Interviewer: The target is an anti-sigma factor antagonist from Bacteroidia, possibly just one domain of it: MLKTERVGDNLWRSTIEGTDRLNVTIAATIKEQLSEQLVNCGYNLVLDFQNIRFIDSTGIGVLISALKAARENNGNFQLANVNKEVFSLLSLMKLDKVFDFSK

The starting design is a 94-residue minibinder: SEEEIKEIAKEFIELWKEEGGIDDPEDLGELFDDFMEEKYKEKNITDELDKAILFMLTFFEIAKYAKEKGLDDFLKVLGAYMKDEAGVYYEFFQ

The two are predicted to dock like this:
Amino acid sequence: MLKTERVGDNLWRSTIEGTDRLNVTIAATIKEQLSEQLVNCGYNLVLDFQNIRFIDSTGIGVLISALKAARENNGNFQLANVNKEVFSLLSLMKLDKVFDFSK
Amino acid sequence: SEEEIKEIAKEFIELWKEEGGIDDPEDLGELFDDFMEEKYKEKNITDELDKAILFMLTFFEIAKYAKEKGLDDFLKVLGAYMKDEAGVYYEFFQ
Repeated sequence: MLKTERVGDNLWRSTIEGTDRLNVTIAATIKEQLSEQLVNCGYNLVLDFQNIRFIDSTGIGVLISALKAARENNGNFQLANVNKEVFSLLSLMKLDKVFDFSK
Repeated sequence: SEEEIKEIAKEFIELWKEEGGIDDPEDLGELFDDFMEEKYKEKNITDELDKAILFMLTFFEIAKYAKEKGLDDFLKVLGAYMKDEAGVYYEFFQ
């Protein structure tokens, strides 16, 4: 479940809440919510992973879809608070150089 | 395309067999990295996101193909590779 808040003039942050896993169980819900937030935020969005300890291949697909959407609309999609374990999974798929990471 | 990804996955499995069924996780990782670099050249893929997408799709399809064909030796080394590099098991593919 995404809770989105404005954190700057043209900057919004969506936090994934209610789960510690971005996986096949919730991927469709998160994908739908994230697509809505990208549009509402003008495709400039930070997705906050502070509660996420695991991601599977379906979850990574959701992130890639969001990044593609942002790129196609000249926006900026970032991942915040990605822990060591999730970062290692992204690195395994060669995505560590593809996403922008922040705090 | 989906059929193209399936063919690439089969191609890698055949390469793994030709290399004597590599049982070392780091060697498997290197083999796959080199294989994918050749695929990027063949398809004229230069964008890093496009490379990562093909890499991920192929990685997943290889695991799926190996499960369908009951390639237990390959799945064992793949599981070890994922645990060594990312500390995860087959949960990632569920």

Where do they meet?

Designer: The target presents a greasy patch, including Ile60, Ile64, Leu89, Leu92, Met93, Leu95 and Val98, bordered by Ser57 and the charged Arg21, Arg71 and Lys94. The binder covers it mainly with its third and fourth helices and its tail. All structures and changes in binding here are predictions, not measurements.

Interviewer: What happens with D33Y, M56D and M82S?

Designer: The mutant is predicted to diminish binding sharply. It cannot be placed reliably, so only the old contacts offer clues. The binder's Asp33 pairs with target Lys94, Met82 touches target Leu92, and Met56 lies against target Ile60, Ile64 and Met93. Burying a charge among those hydrophobic residues is probably costly.

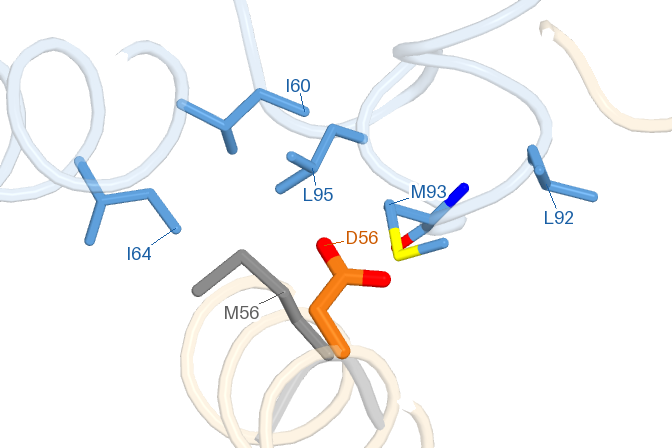
M56D laid onto the parent's pose near target Ile60, Ile64 and Met93, with the old side chain gray, the new one orange and target residues blue. Throughout, dashed lines are the polar contacts of just the one model drawn; the text follows the consensus of the predictions, so the two can differ.

Interviewer: Back on the starting design, what about D47S, F59H and F60W?

Designer: That is a predicted loss. Binder Ser47 cannot keep aspartate's salt bridge to target Arg71. His59 still meets target Met93, though with a more polar ring, and Trp60 only grazes target Ser57. Binder Phe92 also loses its backbone-to-backbone hydrogen bond with that serine, perhaps because tryptophan crowds the area.

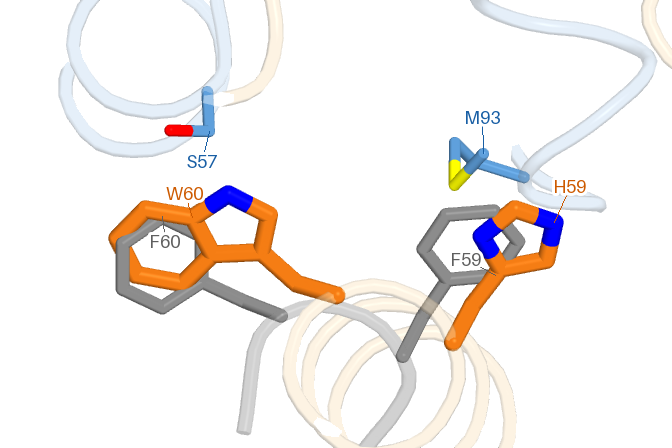
F60W and F59H with target Ser57 and Met93.

Interviewer: And L49G, I53W and Q94Y?

Designer: They are predicted to be very harmful, and the docking is uncertain. Glycine removes the side chain that spans target Leu67, Arg71 and Val98, and tends to loosen helices. Tryptophan may be too bulky where isoleucine meets target Ile64. The binder's Gln94 has no lasting contact to lose.

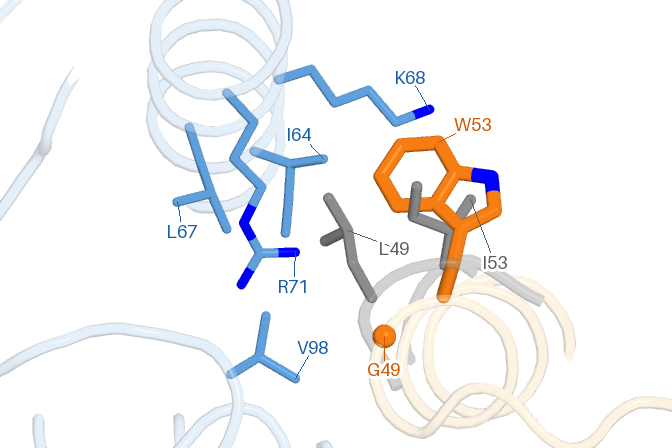
L49G and I53W with target Ile64, Leu67, Arg71 and Val98.

Interviewer: How do A52Q, F60Q and Q94H fare?

Designer: They are predicted to diminish binding. Binder Gln52 keeps alanine's contact with target Leu95, reaches Val98 and hydrogen-bonds to the backbone of Lys94. Gln60 still touches target Ser57, while His94 only skims the target. The binder's Asp47 loses target Arg71, but the contacts don't clearly explain the result.

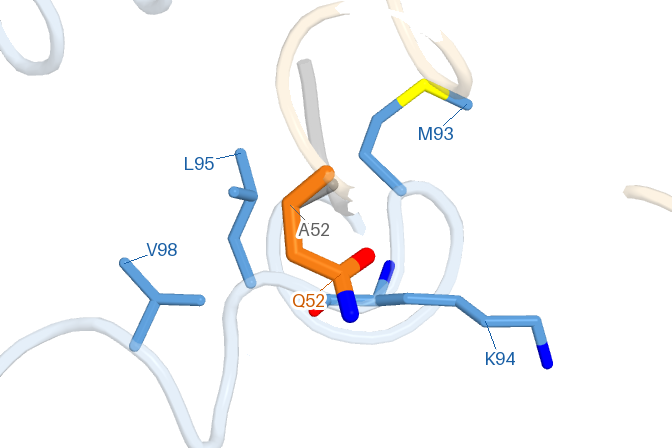
A52Q with target Lys94, Leu95 and Val98.

Interviewer: What of A52G, F55V and Y81E?

Designer: A large predicted loss, with no dependable model of the complex. The edits trim the side chains facing target Leu95, Met93 and Lys94, and put a charge beside target Leu92. Glycine and valine are also poor helix formers, so the binder's third helix may suffer.

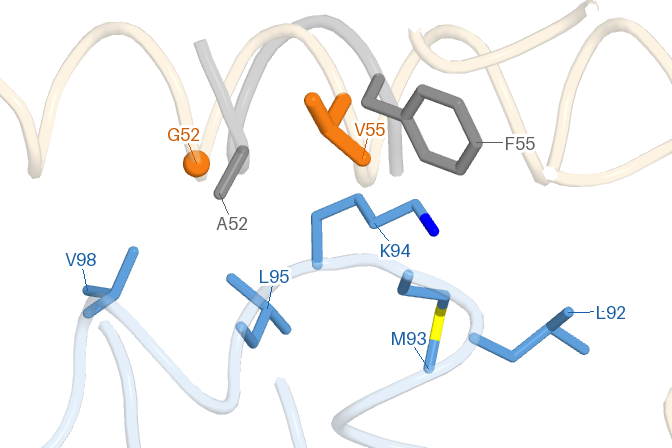
F55V and A52G with target Met93, Lys94 and Leu95.

Interviewer: Suppose the edits are E48Y, I53V and Y81F.

Designer: The combination is predicted to be harmful. Binder Tyr48 reaches target Lys97, Val98 and the backbone of Lys94, where glutamate hardly made contact. Val53 and Phe81 keep target Ile64 and Leu92, respectively. The cost may lie in the binder's tail: Glu91 loses its salt bridge to target Arg21, and Phe92 loses target Ile60 and a hydrogen bond to Ser57.

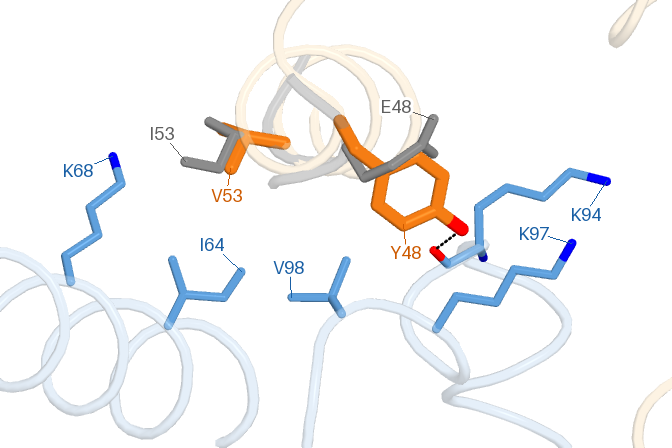
E48Y and I53V with target Ile64, Lys94, Lys97 and Val98.

Interviewer: What do M56F, F60V and Q94N do?

Designer: They are predicted to boost binding greatly, and this mutant becomes the parent sequence. Binder Phe56 keeps methionine's contacts with target Ile60, Ile64 and Met93 and adds Ser57. The smaller Val60 retreats from that serine, possibly making room for the ring. Asn94 now touches target Val24 and hydrogen-bonds to Asp56 and Thr58. The binder's Asp47 loses its salt bridge, so that pairing looks dispensable. No edit can be credited alone.

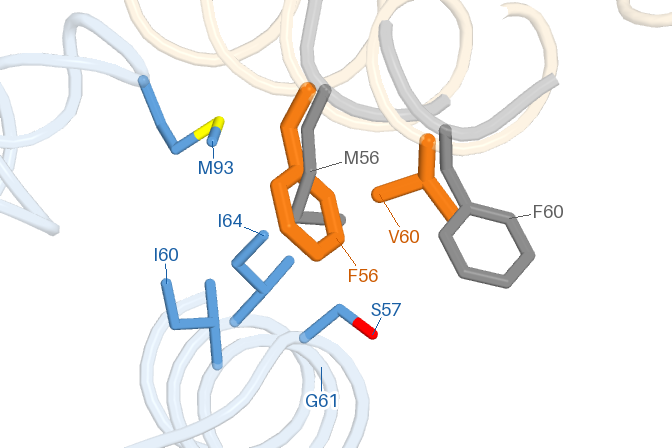
M56F and F60V with target Ser57, Ile60, Ile64 and Met93.

Interviewer: On that parent, what about L49M, F55K and F59W?

Designer: Predicted binding diminishes greatly. Binder Met49 keeps target Arg71 but lets go of Leu67 and Val98. Trp59 stays on target Met93, whereas Lys55 abandons both Met93 and Lys94. The binder's Asp33 loses its bridge to target Lys94 too, so the new positive charge may be unwelcome there.

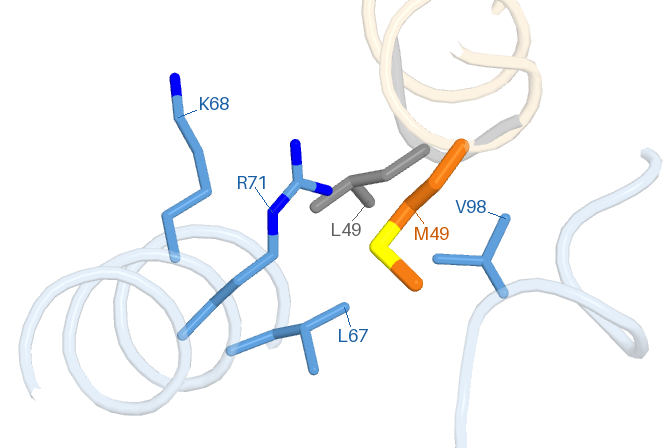
L49M with target Leu67, Arg71 and Val98.

Interviewer: And E48Q, L49H and E85D?

Designer: The mutant shows a predicted loss. Binder His49 hydrogen-bonds to target Arg71 and the backbone of Val98, but gives up Leu67. Gln48 loses a faint touch on target Val98, and Asp85 no longer reaches target Leu92. The new polar bonds may not repay the lost hydrophobic contact.

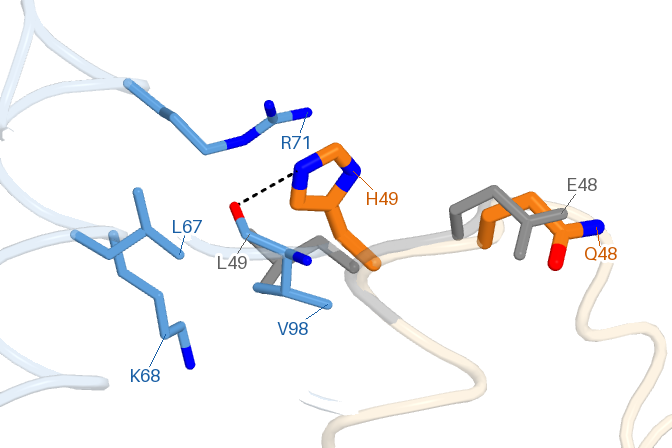
L49H and E48Q with target Leu67, Arg71 and Val98.

Interviewer: Where do E48Y, F59D and E91L lead?

Designer: To a steep predicted loss, with no trustworthy arrangement of the chains. Tyr48 replaces a marginal binder contact, and Leu91 cannot form glutamate's salt bridge to target Arg21. Asp59 swaps a ring lying on target Met93 for a charge, which seems the poorest chemical match.

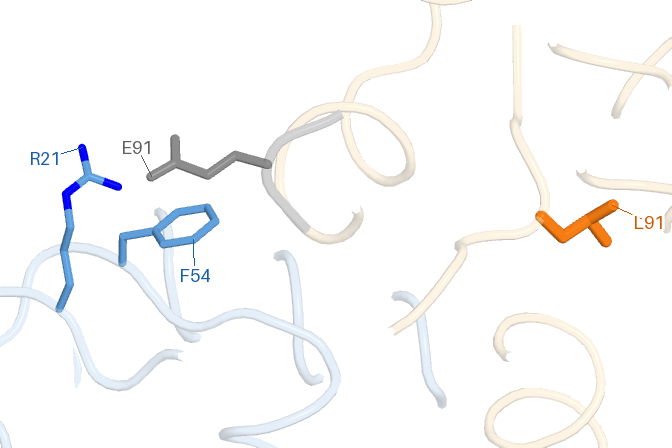
E91L laid onto the parent's pose, with target Arg21 and Phe54.

Interviewer: How about L49F, I53V and F55A?

Designer: Together they are predicted to be harmless, and the parent sequence stays. Binder Phe49 keeps leucine's partners and adds target Lys68, which Val53 releases while holding Ile64. Ala55 loses target Met93 and Lys94, while binder Asp47 regains target Arg71. Gains may offset losses, but a ring at position 55 is apparently not essential.

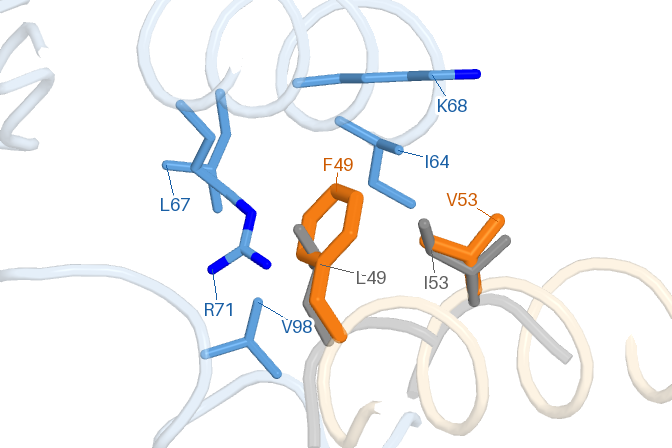
L49F and I53V with target Ile64, Leu67, Lys68, Arg71 and Val98.

Interviewer: What comes of Y81V, E91L and F92R?

Designer: They are predicted to diminish binding. The binder's Phe92 nestles among target Asp56, Ser57, Ile60, Leu89 and Met93, hydrogen-bonding to Ser57 through its backbone. Arginine merely brushes Asp56 and Ser57, and its charge probably suits the hydrophobic part poorly. Leu91 shifts from target Arg21 and Phe54 to Ser57 and Met93, and Val81 scarcely reaches target Leu92.

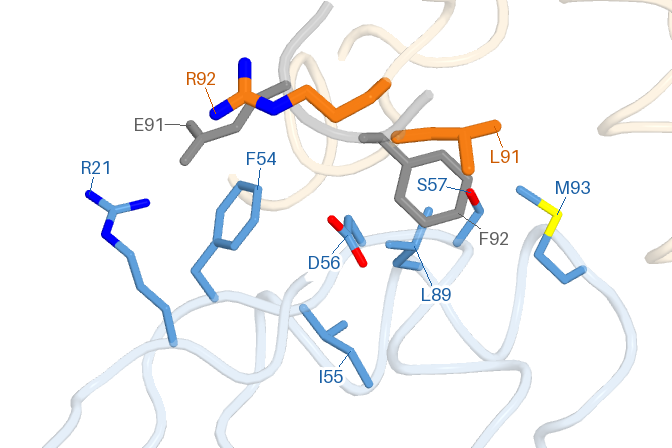
F92R and E91L with target Arg21, Phe54, Asp56, Ser57, Leu89 and Met93.

Interviewer: And F55Q, F56L and Y81N?

Designer: That set is predicted to be harmful. Binder Gln55 keeps target Met93 and Lys94 and adds a hydrogen bond to the methionine's backbone. But Leu56 misses target Ile64, and Asn81 largely leaves target Leu92. Thinner hydrophobic coverage is a plausible cause.

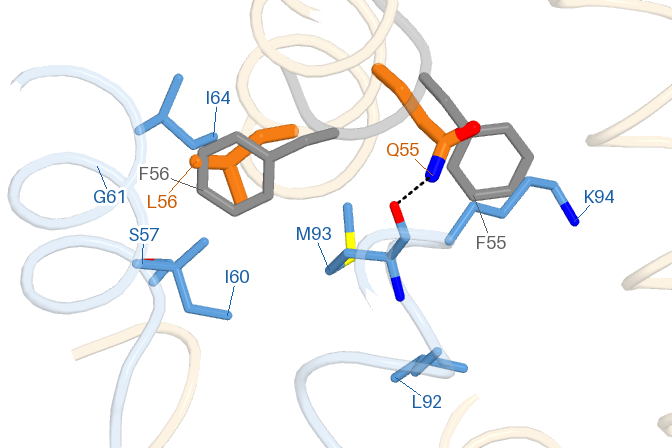
F56L and F55Q with target Ser57, Ile60, Ile64, Met93 and Lys94.

Interviewer: What is the effect of E48P, E85D and N94Q?

Designer: Predicted binding is about unchanged, so the parent sequence remains. Binder Pro48 grazes target Val98 as glutamate does, and sits at the start of its helix, where proline is often tolerated. Asp85 again leaves target Leu92, and Gln94 drops the hydrogen bonds to target Asp56 and Thr58. Those contacts seem minor, which hints that the earlier gain owes more to binder positions 56 and 60.

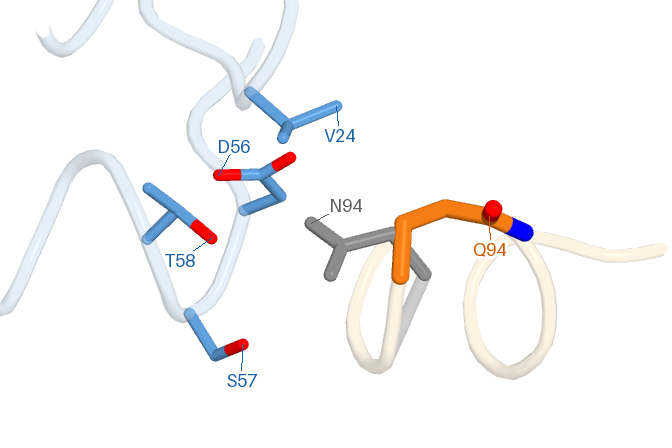
N94Q with target Val24, Asp56 and Thr58.

Interviewer: What about F55Y, A63Y and E68S?

Designer: They are predicted to be helpful, and all pass into the parent sequence. Binder Tyr55 rests against target Met93 and Lys94 just as phenylalanine does; its hydroxyl may suit this partly polar edge. Binder positions 63 and 68 have no lasting target contact before or after, so the contacts leave the gain unexplained.

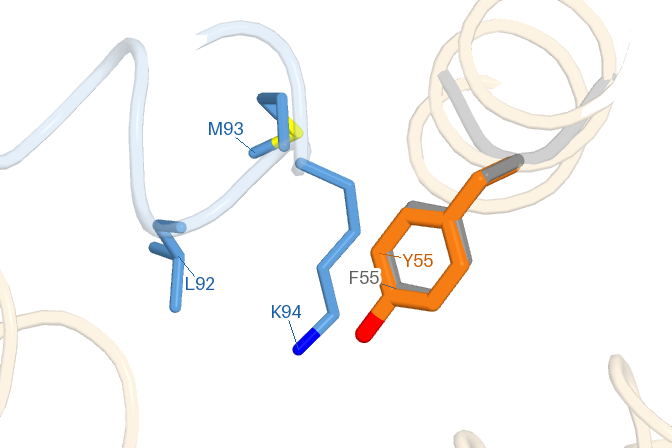
F55Y with target Leu92, Met93 and Lys94.

Interviewer: And on that parent, A52P, Y55L and V60P?

Designer: A large predicted loss. Binder Pro52 adds target Leu95 to Val98, Leu55 keeps target Met93 and Lys94, and Pro60, like valine, hardly meets target Ser57. However, both prolines fall within the third helix, where they cannot donate backbone hydrogen bonds. Distortion could explain why binder Leu49 loses target Leu67 and Val98.

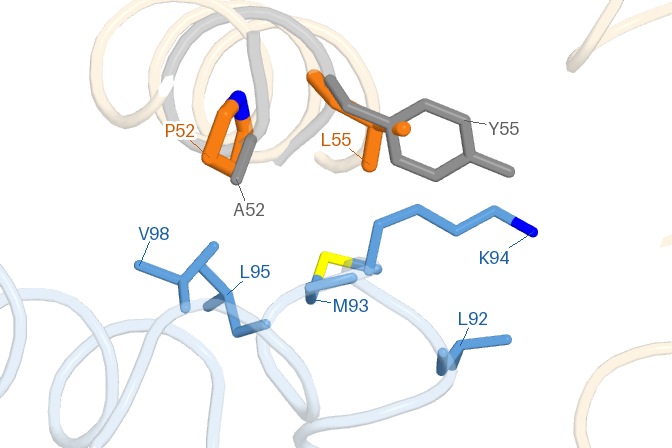
A52P and Y55L with target Met93, Lys94, Leu95 and Val98.

Interviewer: Which design comes out best overall?

Designer: The one carrying F55Y, M56F, F60V, A63Y, E68S and Q94N. It is predicted to bind far better than the start, with a confidently modelled interface: SEEEIKEIAKEFIELWKEEGGIDDPEDLGELFDDFMEEKYKEKNITDELDKAILYFLTFVEIYKYAKSKGLDDFLKVLGAYMKDEAGVYYEFFN

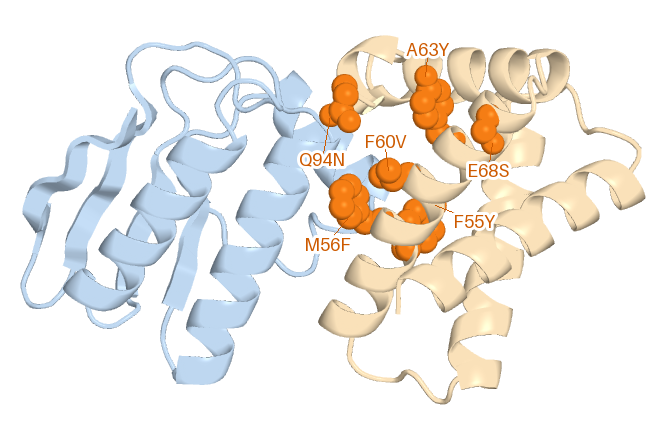
The final complex, with the target pale blue, the binder pale orange and side chains that differ from the start as orange spheres.

Interviewer: So what does this target want from a binder?

Designer: The predictions favor hydrophobic coverage from an intact third helix. At its center are binder Phe56, against target Ile60, Ile64 and Met93, and Phe59, also on Met93, with the smaller Val60 alongside. Binder position 49 suits leucine or phenylalanine reaching target Leu67 and Val98, and position 53 suits isoleucine or valine against target Ile64. Tyrosine fits position 55, though alanine can be tolerated.

Beyond that helix, they favor binder Tyr81 and Met82 over target Leu92, and Phe92 with its ring against target Leu89 and Met93 and its backbone bonded to Ser57. Binder Asp33 retains its salt bridge to target Lys94, but the best model lacks the bridges to target Arg21 and Arg71.

Since the edits come in groups, the warnings are inferences: avoid charges facing the hydrophobic patch, glycine or proline within the third helix, and trading hydrophobic contact for extra hydrogen bonds.